A histidine on one of the target's helices overlooks the exposed edge of a beta strand, and together they frame the binding site. The target is an N-acetyltransferase domain-containing protein, and its partner is a 74-residue minibinder.

Target sequence: MSFIELRVARRDELDTLENLMQFYTYDFSEWLPLKLGGHGFFPIQLKDDYWRQPATRPFLIHVDGELAGFVTVDDHLLIEGADYNIGYFFVSRRWRGQGVAQFVASALLSHLPGRWQIFHVDANLPAQRFWARLIPELSGGDFTRQTGTVDGYPCTFYCLRSLSPAA

Starting binder: SKLRYVFVIREPAGDDPGSTVWRYNFYFIATDSGEYYVLTRVQDEATGEILSLTRKRLTEEEFMRYYREYLARQ

Predicted structure:
């Protein structure tokens, strides 16, 4: 693995993002009882207006020129003081455990100035360990952490401001 | 971070002469492994929007070639 790219998706790539959402949703069904639709797909529709607002964007992830996943920034703010939310975050199983998600998270938070909301379902132990390790590093220790529920599922919420990169 | 910054090369990235899109190539050495990296930001300077962020591992030969290019621009 020699090359990781995080790039703003084009509007004409919405179908690609919706296809990737199927794999994201299947993975997430490990922790939530998500139902397939009658045609064998999860009933998912991404908003086609991500590109209308400056603070909301879908991104594609490529590794060595291969499509490897996606991440979204949205305004689904559940805690006070946050400006942005990391929405969906998916890396294909082929590329997991190789630092791809770490690079993507670091790049994304340093891309936009402001306070970032990040949350996970607590049953998702890989996500819990990932964010617990990474967020102190990204924030220089200046972050908040609180627990709550979303649709009855225990969740952990983080709010942080990314450190500015040297440049 | 485990990466030590060494130098930057800035260049136009747009398709036309009036473009405000620029590429910043930041070159690093990983302090633990000695591996070489370039982190590249493509940014529209007129709006401040960052269009892409990349990380690429370099060979020592590639890194030294870019470093010589940087020195020649000084």
């Amino acid at each position: 693995m020699s090359f990781i790219e995080l790039r703003v998706a084009r509007r004409d790539e919405l179908d690609t993002l919706e296809n990737l959402m199927q794999f994201y949703t299947y993975d997430f069904s490990e922790w939530l009882p998500l139902k397939l639709g009658g045609h064998g797909f999860f009933p998912i529709q991404l908003k086609d207006d991500y590109w209308r607002q400056p603070a909301t964007r879908p991104f594609l992830i490529h590794v060595d020129g291969e499509l490897a996943g996606f991440v979204t920034v949205d305004d689904h703010l559940l805690i006070e003081g946050a400006d942005y939310n990391i929405g969906y975050f998916f890396v294909s199983r082929r590329w997991r455990g190789q630092g791809v998600a770490q690079f993507v998270a670091s790049a994304l938070l340093s891309h936009l100035p402001g306070r970032w909301q990040i949350f996970h379902v607590d049953a998702n132990l890989p996500a819990q360990r990932f964010w617990a390790r990474l967020i102190p590093e990204l924030s220089g220790g200046d972050f908040t952490r609180q627990t709550g529920t979303v649709d009855g599922y225990p969740c952990t919420f983080y709010c942080l401001r990314s450190l500015s990169p040297a440049a | 971070s485990k990466l030590r910054y060494v130098f930057v090369i800035r260049e136009p990235a747009g398709d036309d002469p009036g473009s405000t899109v620029w590429r910043y190539n930041f070159y690093f050495i990983a302090t633990d492994s000695g591996e070489y990296y370039v982190l590249t930001r493509v940014q529209d300077e007129a709006t401040g929007e960052i269009l892409s962020l990349t990380r690429k591992r370099l060979t020592e030969e590639e890194f030294m070639r870019y470093y010589r290019e940087y020195l020649a621009r000084q």

Every structure and effect on binding here is a computer prediction, not a measurement.

The binder's fourth strand lies along that edge, with L51, L53, R55 and R57 making backbone hydrogen bonds to target V8, L6, I4 and S2, respectively. Binder I50 and L53 touch the histidine, H111. Each variant is compared with its parent, the best design so far.

Problem: What does I to Y at binder position 50 do?

Solution: It is predicted to weaken binding. Tyrosine meets target H111 just as isoleucine does, but binder F26 loses touch with target A167. The larger ring may shift the fit.

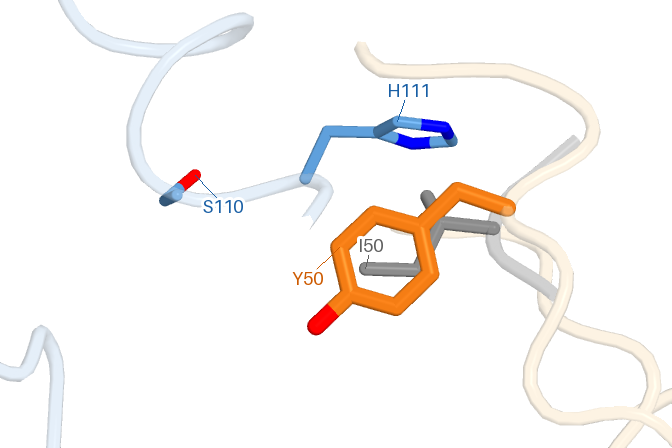
I to Y at position 50 near target S110 and H111, with the old side chain gray, the new one orange and target residues blue. Only one of the repeated predictions is pictured each time, with dashes for its possible hydrogen bonds; some don't hold up in repeat predictions, and the text doesn't count them.

Problem: How about I to R at position 50 with R to Y at position 55?

Solution: The variant ranks far lower and cannot be placed reliably on the target. In the parent, these side chains rest against target H111 and F103, so disturbing either contact could be responsible.

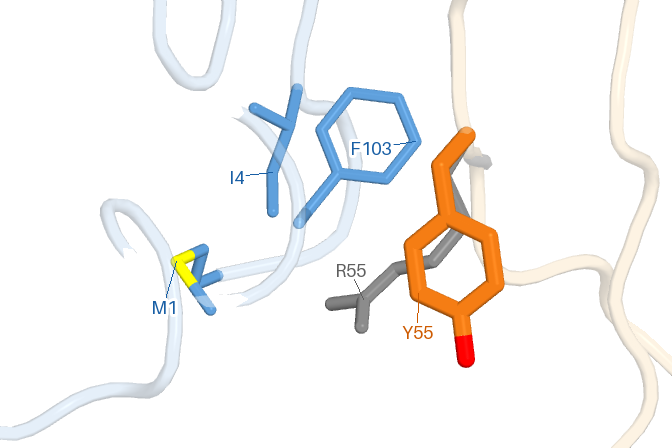
R to Y at position 55, overlaid on the parent's pose, with target M1, I4 and F103.

Problem: What follows from L to A at position 53 and R to M at position 55?

Solution: Predicted binding weakens sharply, and the placement becomes uncertain. Alanine probably cannot fill the space L53 occupies against target A107 and H111, though the change beside target F103 may also matter.

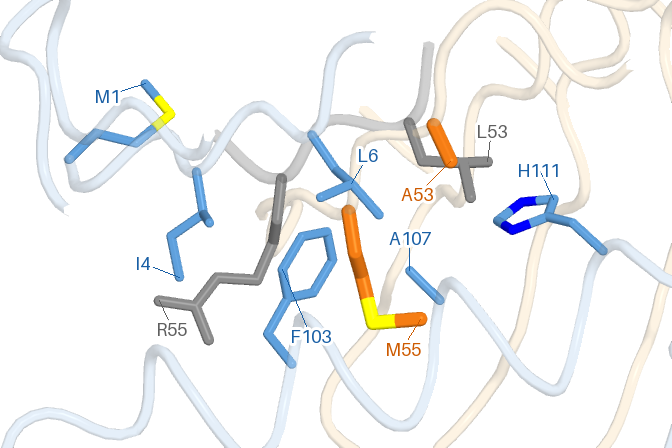
L to A at position 53 and R to M at position 55, with target L6, F103, A107 and H111.

Problem: And E to D at position 49 with K to V at position 56?

Solution: This pair ranks lower. Aspartate keeps the salt bridge to target R57, valine keeps the contact with target F3, and binder I50 now reaches target L112. The contacts do not explain the drop.

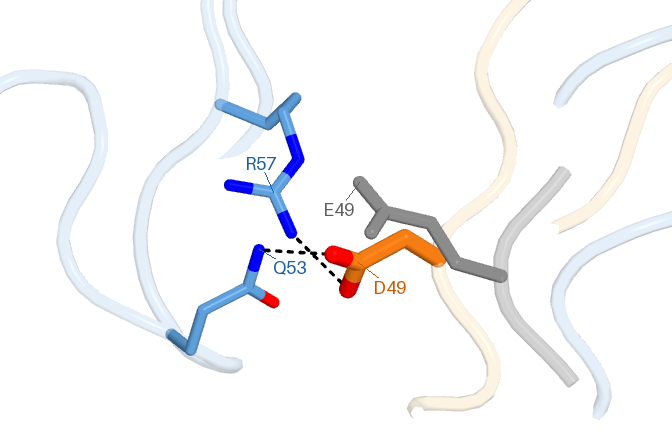
E to D at position 49, with target Q53 and R57.

Problem: What happens with R to M at position 41 and E to K at position 49?

Solution: Binding is predicted to weaken greatly, with no dependable arrangement. Lysine puts a positive charge where E49 pairs with target R57, which could repel it. Binder R41, on the third strand, has no steady target contact, but its share cannot be separated here.

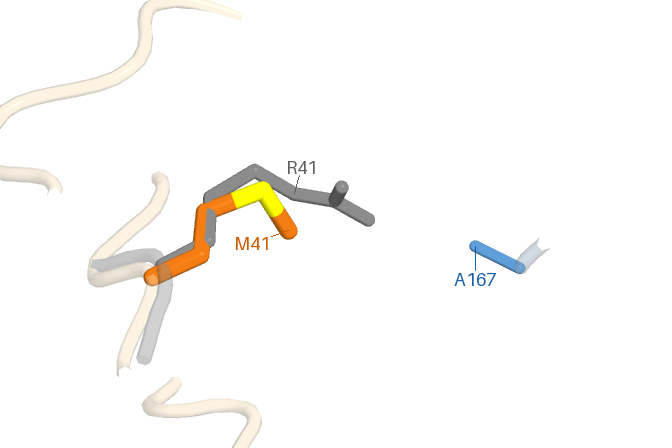
R to M at position 41, overlaid on the parent's pose, with target A167.

Problem: How do E to H at position 49 and K to I at position 56 fare?

Solution: They rank far lower, leaving the complex unresolved. Histidine lacks the negative charge that pairs with target R57, a plausible cost, although the side chain against target F3 changes too.

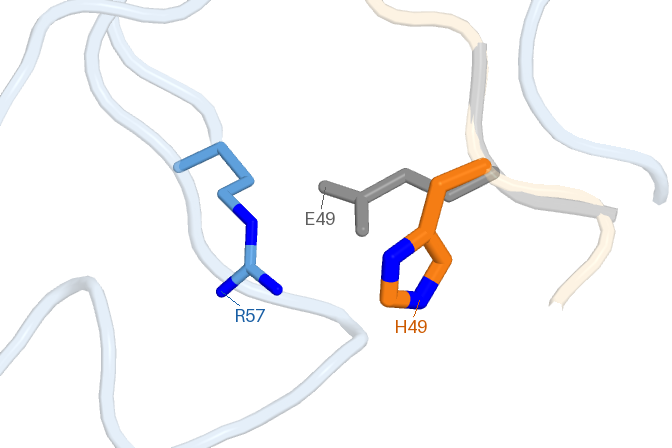
E to H at position 49, overlaid on the parent's pose, with target R57.

Problem: What about S to W at position 52 with L to H at position 53?

Solution: Much weaker binding is predicted, and the new contacts are uncertain. Polar histidine may suit the patch at target A107 and H111 poorly, or tryptophan may crowd target R7, where serine fits.

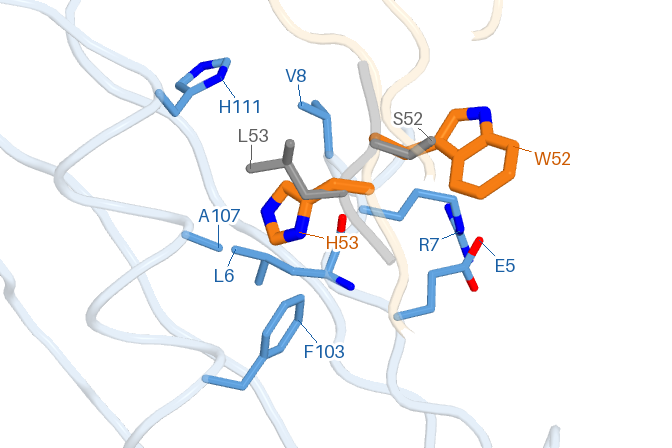
S to W at position 52 and L to H at position 53, overlaid on the parent's pose, with target R7, A107 and H111.

Problem: What does R to M at position 41 do alone?

Solution: It ranks far lower and has no reliable placement, so this change could account for the earlier pair's drop by itself. Since R41 makes no steady target contact in this parent, the interface offers no explanation.

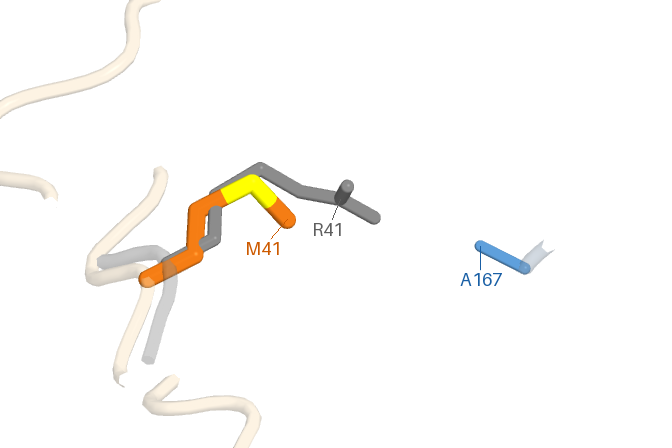
R to M at position 41, superimposed on the parent's pose, with target A167.

Problem: Where do F to R at position 26 and I to N at position 50 lead?

Solution: The variant ranks far below the parent, with its position in doubt. Hydrophobic side chains touching target A167 and H111 both become polar, and neither can be singled out.

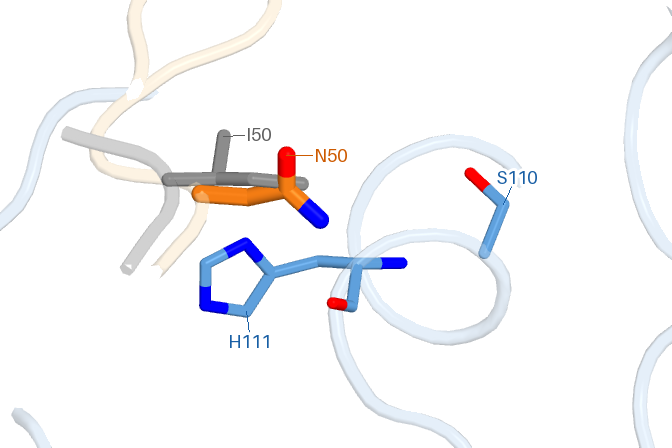
I to N at position 50, overlaid on the parent's pose, with target S110 and H111.

Problem: What comes of R to Q at binder position 57?

Solution: It is predicted to weaken binding severely, and no trustworthy complex emerges. The arginine both leans on target S2 and bonds to its backbone. Glutamine could make the same backbone bond, which suggests that side chain length or charge matters.

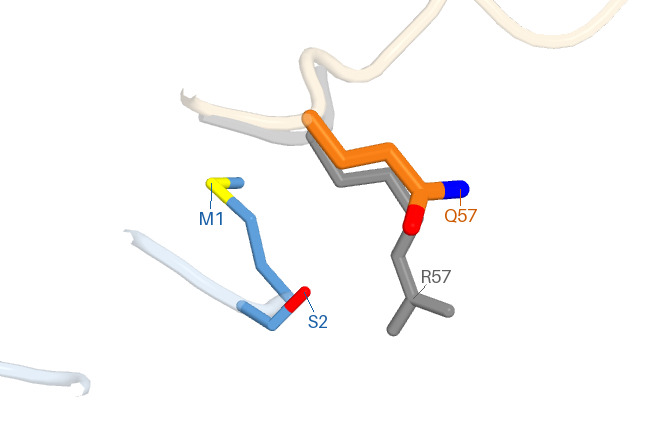
R to Q at position 57, with target M1 and S2.

Problem: How about P to D at position 17 and S to E at position 52?

Solution: These rank far lower, without a settled pose. Glutamate might be expected to suit target R7, which serine touches, and P17 sits in a loop with no steady target contact. The cause is unclear.

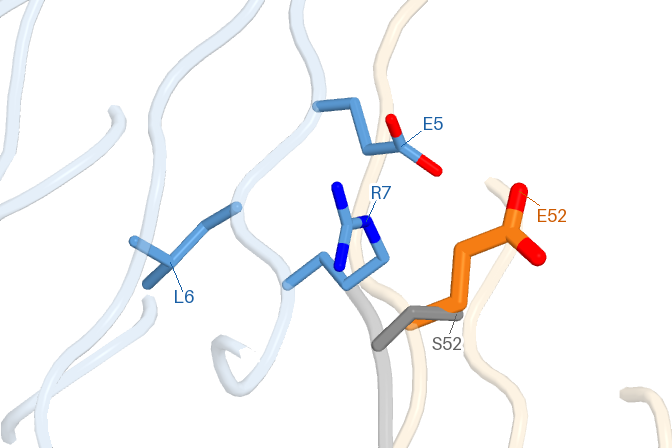
S to E at position 52, overlaid on the parent's pose, with target E5, L6 and R7.

Problem: What happens when F to R at position 26 joins L to H at position 39?

Solution: The pair is predicted to strengthen binding and becomes the parent. Where F26 on the second strand simply touches target A167, arginine donates hydrogen bonds to the backbone of A166 and A167. H39 grazes target F103, whereas leucine has no steady contact, and binder R55 settles against target I4. The new bonds may help, but neither change is isolated.

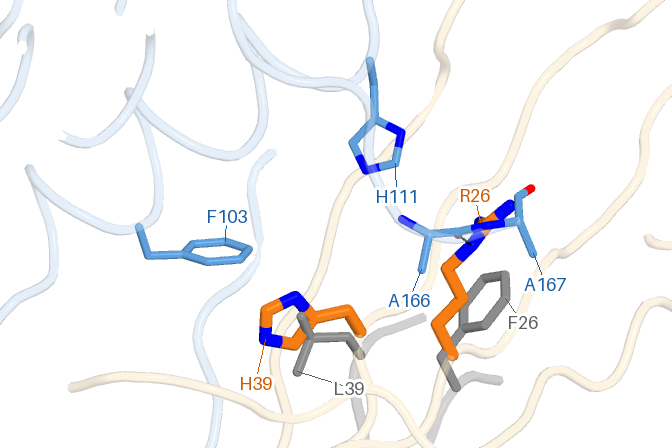
F to R at position 26 and L to H at position 39, with target F103, H111, A166 and A167.

Problem: What is the effect of K to R at position 56?

Solution: The variant ranks far lower. Both side chains are positive and both lie against target F3, so the contacts leave this large loss unexplained.

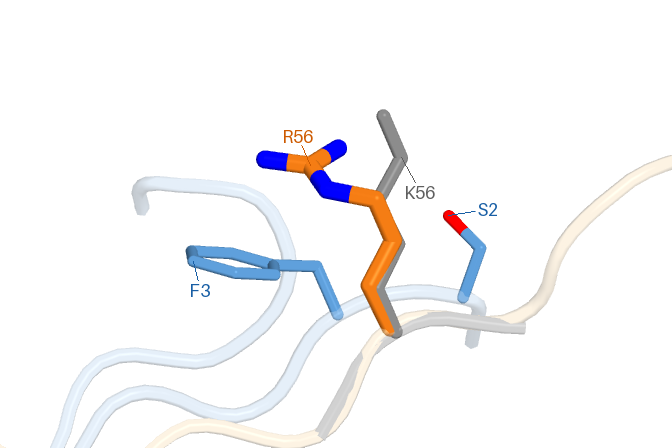
K to R at position 56, with target S2 and F3.

Problem: And S to I at position 52?

Solution: It ranks higher and is carried forward. Serine touches only target R7, while isoleucine spans E5 and R7. Its branched shape favors strands and may fit against the carbon stems of those charged residues. Elsewhere, binder R26 loses its hydrogen bonds to the target, binder R10 bonds to the backbone of target A167, and binder Y27 meets target H111 and P165.

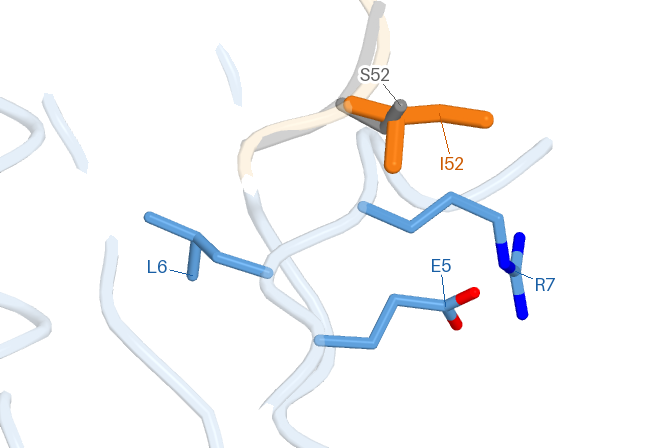
S to I at position 52, with target E5, L6 and R7.

Problem: What does T to S at position 54 do?

Solution: Predicted binding is about unchanged, and the parent stays. Serine keeps the contacts with target F3 and E5, so threonine's extra methyl group seems dispensable.

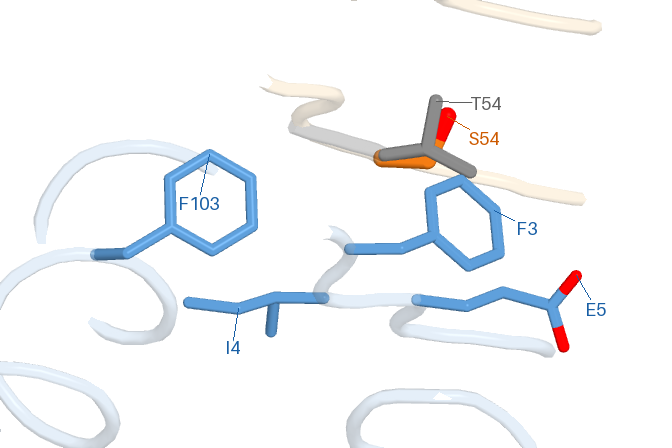
T to S at position 54, with target F3, I4, E5 and F103.

Problem: How does R to E at position 41 fare alongside T to S at position 54?

Solution: This variant ranks higher, and both changes are kept. In this parent, R41 touches and hydrogen bonds to target H111; glutamate keeps the touch without the bond. Binder L51 now nestles against target V8, while R10 and Y27 lose the contacts they had gained. Because the serine alone makes little difference, glutamate probably drives the gain, perhaps by letting the neighboring strand settle differently.

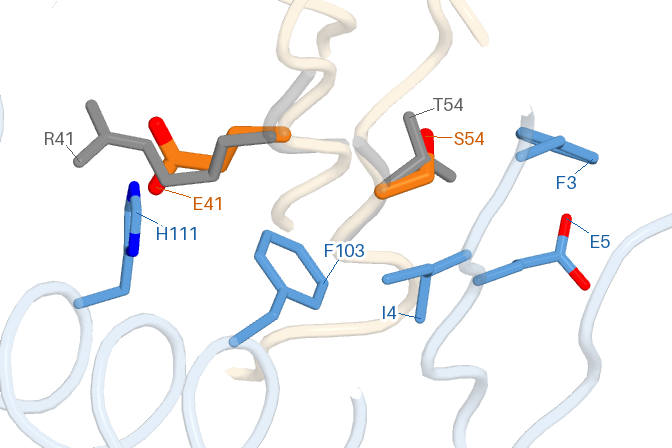
R to E at position 41 and T to S at position 54, with target F3, E5, F103 and H111.

That variant is the best overall and ranks far higher than the start. It carries R26, H39, E41, I52 and S54, and its interface is predicted with confidence.

Final binder: SKLRYVFVIREPAGDDPGSTVWRYNRYFIATDSGEYYVHTEVQDEATGEILILSRKRLTEEEFMRYYREYLARQ

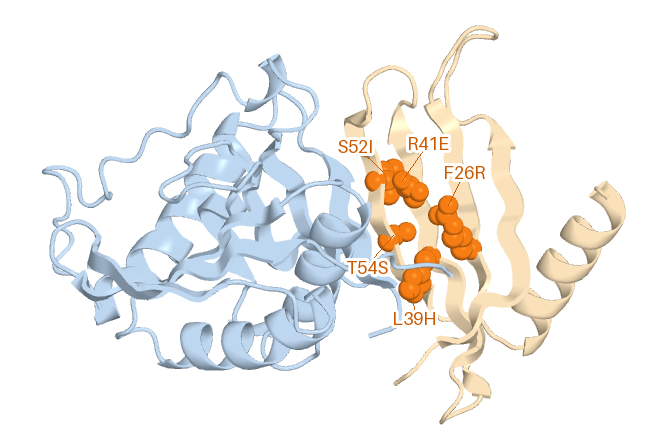
The final complex, with the target pale blue, the binder pale orange and side chains that differ from the start as orange spheres.

The predictions favor a binder strand that pairs with the target's edge through the backbones of positions 51, 53, 55 and 57. Hydrophobic side chains line one end: I50 against target L112, L51 against V8, I52 against R7, and L53 against L6, A107 and H111. Beside them, glutamate at position 49 pairs with target R57.

At the other end, the favored side chains are long and basic, with R55 against target F103, K56 against F3 and binder R57 against S2. Position 54 accepts serine or threonine. Off this strand, glutamate at position 41 appears to suit target H111, and R26 with H39 is favored as a pair, though neither holds a steady contact in the final model.

The predictions argue against tyrosine at position 50, methionine at 41, arginine at 56 and glutamine at 57, each of which ranks lower on its own. Replacing L53 or E49 also looks risky, although that evidence comes only from paired changes.